Design review of a minibinder against a bacterial Nudix hydrolase domain-containing protein

The target was a bacterial Nudix hydrolase domain-containing protein, or possibly one domain of it.

Target sequence: MSDKERFKPYAATYLIMEKDGQVLLLRRFNTGYQDGNYSLVAGHLDGGETAKQCIVREAMEEAGIAISLADLAVVHVMHRLSPAREYFDIYLRTEKWNGDIINREPHKCDELKWCRLDSLPDNMLPEVRFALEKVCRNVPYGEFGWPD

Starting minibinder sequence: SFSEEDAQAYQKVMKSLTREQIVQLLEDMGVPLWPGYETMSFDEFVKKAVERIFEVFEARKAAAKAQ

The two are predicted to dock like this:
Amino acid sequence: MSDKERFKPYAATYLIMEKDGQVLLLRRFNTGYQDGNYSLVAGHLDGGETAKQCIVREAMEEAGIAISLADLAVVHVMHRLSPAREYFDIYLRTEKWNGDIINREPHKCDELKWCRLDSLPDNMLPEVRFALEKVCRNVPYGEFGWPD
Amino acid sequence: SFSEEDAQAYQKVMKSLTREQIVQLLEDMGVPLWPGYETMSFDEFVKKAVERIFEVFEARKAAAKAQ
């Protein structure tokens, strides 16, 4: 019988849109957190949706594109500890989408940029850089931000 | 919630798809099809599809918040 009083981490999804050895990055702007650093299309699970449905929703909201669930693959899961929250971050990869990429959230993102996976910018969220490095090595699970 | 700008952006994405691709997207997202969708004009179908997507997203968010 399961315990009623269980810890509940947050869940978020991250999108690796890959094209010709490049990944689409978003630079955070005016958010109050990690501003000036690159991340991915991403967002929290809002409940009542799968991880794949979550990232399809986020891609439409943030970048104005449509992705088929069949074209998504989970490539990494990160158990992340931040100062405020504990997360499971699910990284999903696709090489296919429809529509033209548009910055649909200019109030909290000031640039969308294709960057080579072998030459990522120095100003990235460190957890995202860590995850991308794991994905390139086909490592399916990582832990980030935990004390030694 | 979604603005008229959001609706236009979603419609632009949908217009880059075929009717069949939009039907698959709706099924993927768990957005129920409605009676008569097969015979609507493409423009009317796109507008309705976007409305239904917004309804489902808002309903899910509201249900999760009530927990």

Every structure here was computed, and every verdict on binding was inferred from those models rather than measured.

Round 1 tried R60L in the binder's third helix, and the takeaway was that predicted binding deteriorated sharply. In the starting design, R60 had rested against target G48 and hydrogen-bonded to its backbone. With leucine, the binder could no longer be placed reliably on the target. A glycine in a loop offers mainly polar backbone atoms, which probably suited the long, hydrogen-donating arginine better than a shorter hydrocarbon. The starting design remained the incumbent, the best design so far.

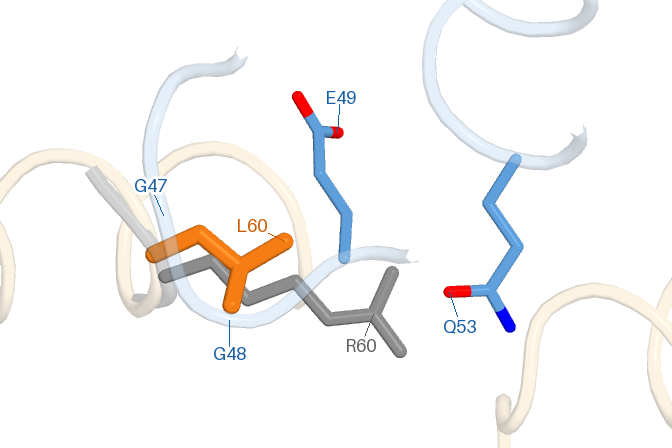
R60L, laid onto the earlier design's pose near target G47, G48, E49 and Q53, with the old side chain in gray, the new one in orange and target residues in blue. These views use one predicted model apiece and draw its polar contacts as dashes; the description keeps to bonds found in a majority of the models.

Round 2 made A64S, one turn further along that helix, and modelled binding went down steeply. Binder A64 had lain against target G47, whereas the serine variant had no dependable docked position. The added hydroxyl may have been hard to accommodate where a methyl group met the target's backbone. Alanine was retained.

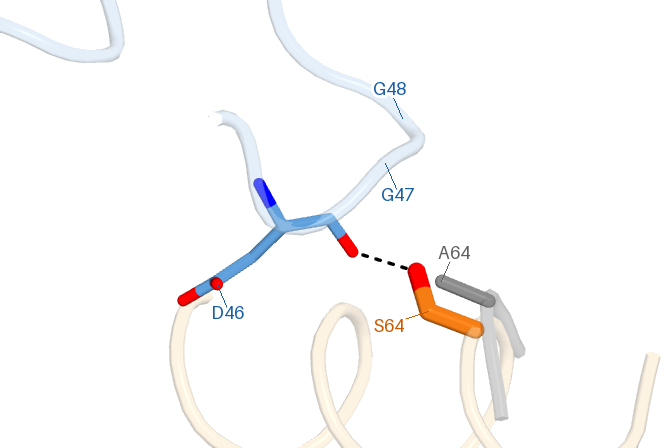
A64S on the binder, beside target D46, G47 and G48.

In round 3, M29L in the second helix seemed favorable to predicted binding. Methionine had touched Q53 and V56 on a target helix. Leucine kept the V56 contact, while the packing against Q53 gave way to a hydrogen bond from the binder's backbone to that residue. Leucine is similarly hydrophobic but shorter and less flexible, so it may have let the two helices settle together more favorably. M29L was carried forward.

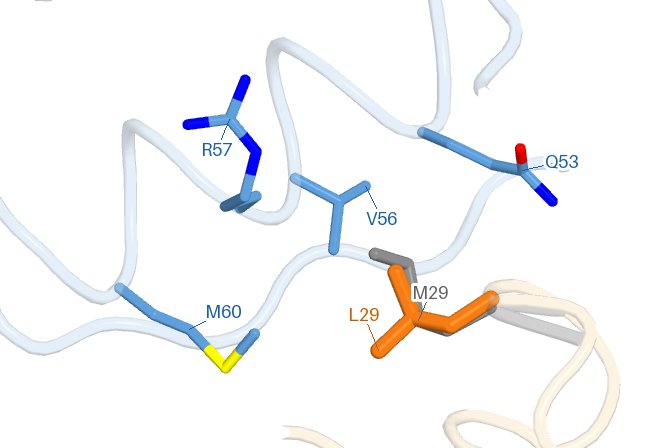
M29L on the binder, with target Q53, V56, R57 and M60.

The binder bearing A64E, in round 4, was predicted to stick far less well than the incumbent. Alanine's contact with target G47 was replaced by an uncertain placement of the whole binder. Glutamate brought both bulk and a negative charge near target D46, but repulsion could not account for the earlier failure of neutral serine. The simpler inference was that this spot preferred something small and nonpolar.

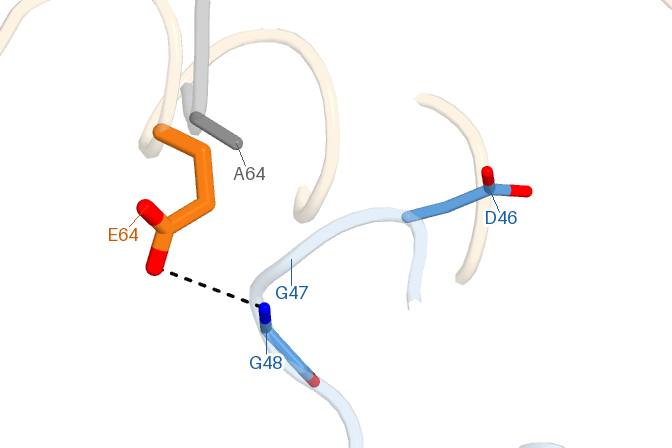
A64E on the binder, beside target D46, G47 and G48.

Round 5 compared A9Q, in the first helix, with the incumbent, and the prediction came out far worse. Alanine had leaned on target R104, and glutamine did the same. The longer polar side chain gained no hydrogen bond, but the contacts did not explain so large a loss. The mutation was dropped.

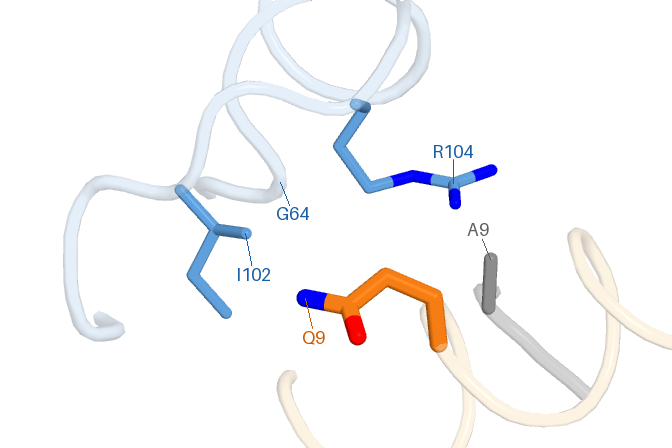
A9Q on the binder, with target G64, I102 and R104.

For Y10F in round 6, the computed change in binding was a decrease. Both aromatic rings sat against target M60 and E61 from the binder's first helix, so the packing partners were unchanged. The chemical difference was the tyrosine hydroxyl, which may have suited the neighborhood of the acidic E61, although the incumbent showed no hydrogen bond there at this stage. Tyrosine stayed.

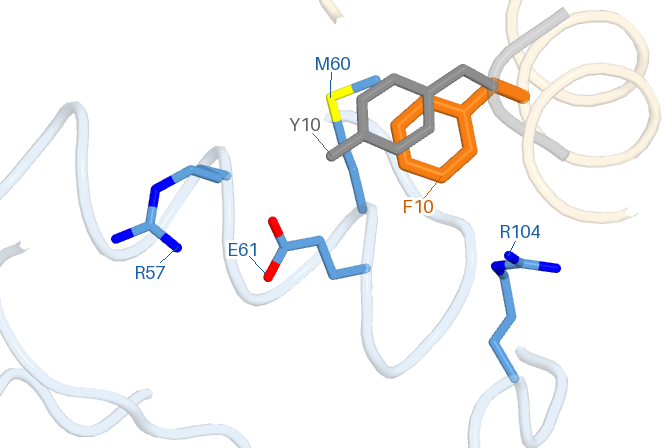
Y10F on the binder, with target R57, M60, E61 and R104.

Round 7 tested L17V, and the upshot was a severe deterioration in predicted binding. From the loop between the binder's first two helices, L17 had reached target A66 and N98. The valine variant yielded no trustworthy arrangement of the complex. Valine is still hydrophobic but is shorter and branches next to the backbone, which suggested that reach or shape mattered here. Leucine was kept.

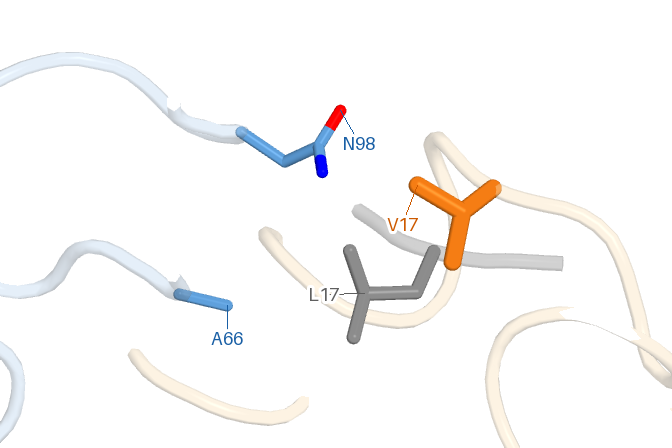
L17V on the binder, near target A66 and N98.

When round 8 made L29N, expected binding fell a long way. Binder L29 had provided packing against target V56 and a backbone hydrogen bond to target Q53, and with asparagine the binding mode became uncertain. Asparagine is close to leucine in size but polar. Since both methionine and leucine had supported a docked complex, the position appeared to need a hydrophobic partner for V56. L29 stayed in place.

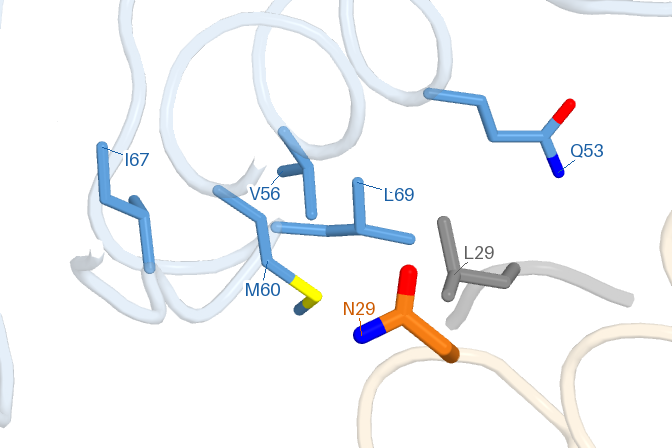
L29N on the binder, with target Q53, V56, M60, I67 and L69.

In round 9, K61Y in the third helix appeared strongly unfavorable to modelled binding. Lysine had lain against target D46, and tyrosine kept that contact. No salt bridge had been seen, but a flexible, positively charged side chain was plausibly a better neighbor for aspartate than a bulky neutral ring. The incumbent was unchanged.

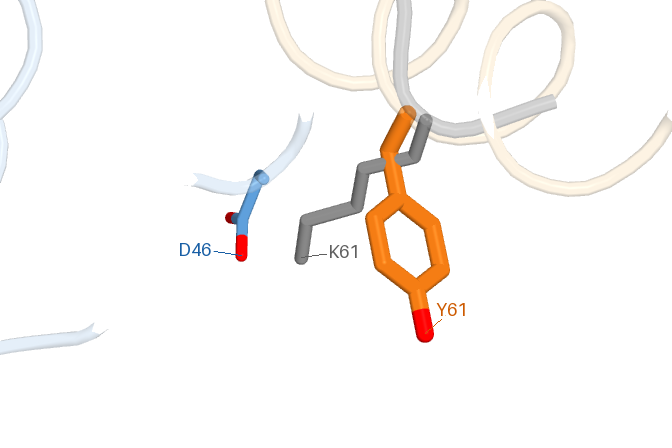
K61Y on the binder, next to target D46.

The binder carrying S16R, in round 10, was expected to hold the target much more weakly than the incumbent. Serine, at the end of the first helix, had only grazed target N98 and G99. Arginine formed a salt bridge with target D100, and binder L25 gained packing against target M60. These apparent gains did not explain the result, and they showed that a new charge pair was no guarantee of a better design. S16R was discarded.

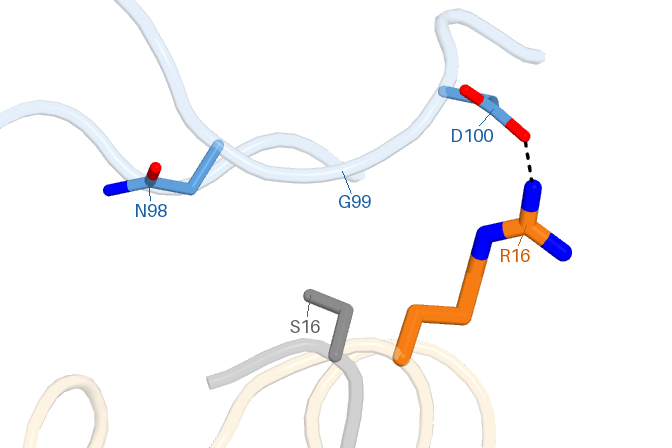
S16R on the binder, with target N98, G99 and D100.

Round 11 set I53M, in the third helix, against the incumbent, and the prediction came out better. Isoleucine had made no consistent contact with the target, while methionine just reached target M60. Its longer, unbranched side chain may have extended the hydrophobic surface around that residue, though so light a touch was only a partial explanation. The new incumbent carried M29L+I53M.

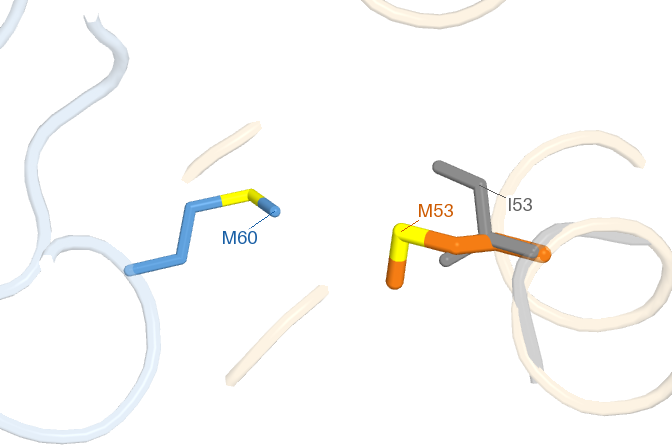
I53M on the binder, near target M60.

For R60K in round 12, the predicted effect was a decrease in binding. Lysine still rested on target G48 but lost arginine's hydrogen bond to its backbone. Elsewhere, binder Y10 gained a hydrogen bond to target E61, which did not rescue the variant. The loss was milder than leucine's had been in the starting design, suggesting that a long, positive side chain did part of the job and that arginine's guanidinium group did it better. R60 was retained.

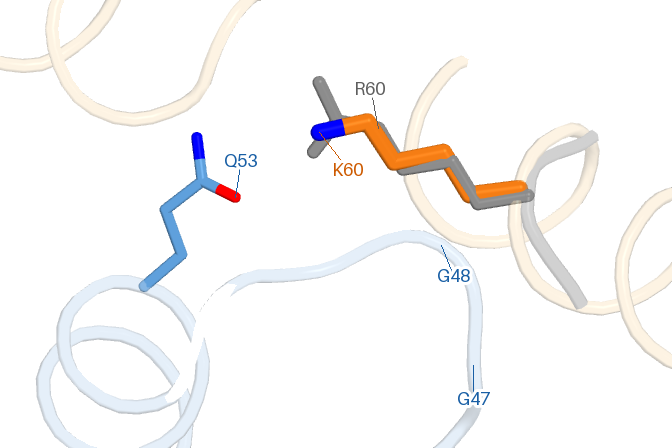
R60K on the binder, with target G47, G48 and Q53.

Round 13 introduced L25I in the second helix, and the verdict was that computed binding deteriorated greatly. Leucine had brushed target V56, M60 and A66, whereas isoleucine brushed only A66. The two are isomers, so the result pointed to shape. Moving the branch next to the backbone may have pulled the side chain away from the hydrophobic patch or disturbed the binder's own helix packing. The mutation was not kept.

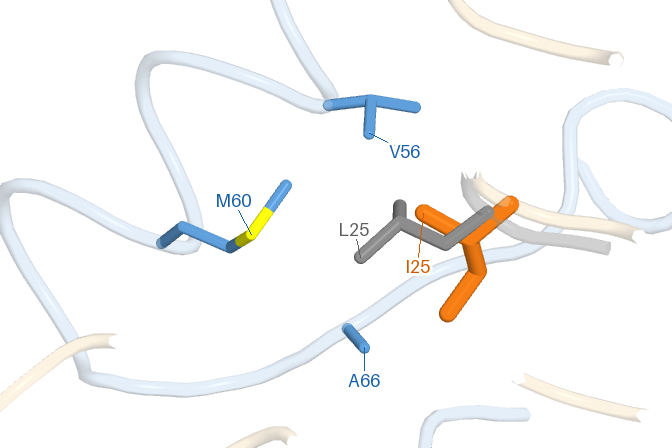
L25I on the binder, with target V56, M60 and A66.

Making A9E in round 14 sent predicted binding down. In this incumbent, A9 made only glancing contact with target R104, and glutamate did no more, forming no salt bridge despite its opposite charge. The setback was smaller than with glutamine, though the two were tested in different incumbents. Both results fitted a preference for a small, helix-favoring residue, which the contacts alone could not establish. Alanine stayed.

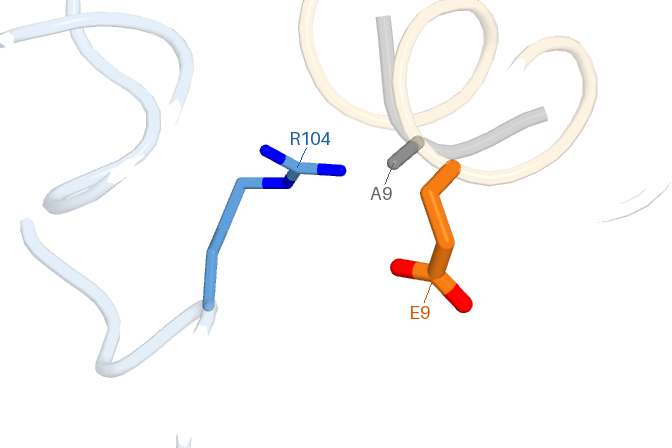
A9E on the binder, next to target R104.

In round 15, F54I in the third helix seemed favorable to modelled binding. Neither side chain had a lasting contact with the target, and the interface changes appeared in the first helix. Binder Y10 gained a hydrogen bond to target E61, and binder V13 exchanged contact with target I65 for A66. Binder D6 also came close to target E61, a potentially repulsive pairing of acids. The benefit was presumably indirect, perhaps through internal repacking that adjusted how the first helix met the target. F54I joined the incumbent.

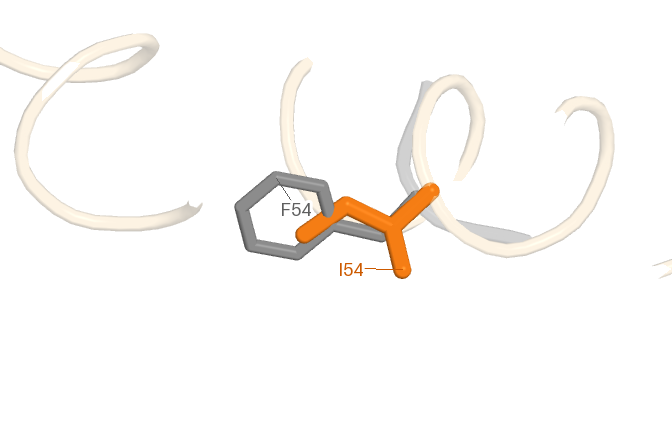
F54I on the binder, with no target residue close enough to be drawn.

The binder bearing Y10E, in round 16, was predicted to stick far worse than the incumbent. Tyrosine had covered target M60 and E61 and hydrogen-bonded to the latter. Glutamate instead formed a salt bridge with target R104, and the surrounding contacts shifted. Binder V13 left target M60 and met R104, binder M14 picked up M60, and binder Q21 came against target N98. Binder D6 and K12 also ceased to lie near the like charges of target E61 and R104, respectively. Apparently, tidier electrostatics could not replace an aromatic ring on M60, a reading consistent with the milder loss for phenylalanine. Y10 was retained.

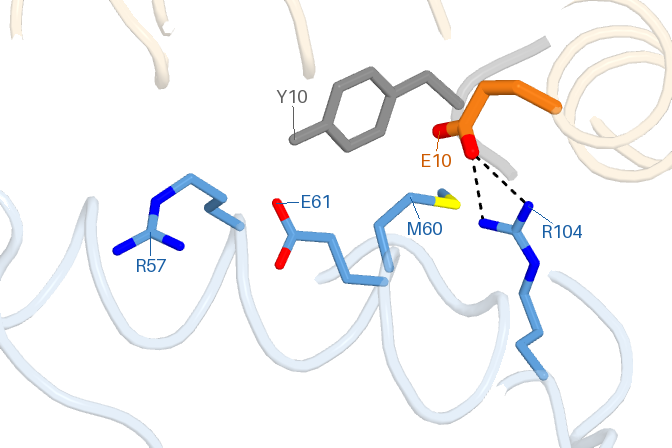
Y10E on the binder, with target R57, M60, E61 and R104.

The best design overall was M29L+I53M+F54I. It had a confidently modelled interface and was predicted to bind far better than the starting design.

Final sequence: SFSEEDAQAYQKVMKSLTREQIVQLLEDLGVPLWPGYETMSFDEFVKKAVERMIEVFEARKAAAKAQ

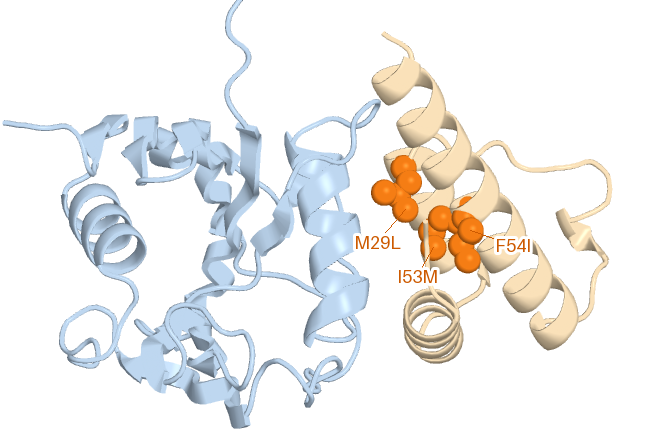
The whole final complex, with the target in pale blue, the binder in pale orange and the side chains changed by M29L+I53M+F54I as orange spheres.

Taken together, the predictions favored well-shaped hydrophobic cover for the target helix bearing Q53, V56, R57, M60 and E61. On the binder, that meant leucine at 29 against V56, leucine rather than isoleucine at 25, methionine at 53 against M60, and tyrosine at 10, with its ring on M60 and a hydrogen bond to E61. Isoleucine at 54 helped without a steady target contact, and leucine at 17 extended the interface to target A66 and N98. Binder F2, V13, Q21, D28 and F57 also made contacts in the final model, including hydrogen bonds from D28 to target Q53 and L69, but were never varied.

Along the target loop from D46 to G48, the predictions favored a binder with arginine at 60, lysine at 61 and alanine at 64, although R60 kept only its packing against G48 in the final model. They disfavored polar replacements for the binder's A9, L29 and A64, side chains branched next to the backbone at 17 and 25, and an aromatic ring at 61. They also disfavored both mutations that created a salt bridge, S16R to target D100 and Y10E to target R104. Every predicted gain came from exchanging one hydrophobic side chain for another of a different shape.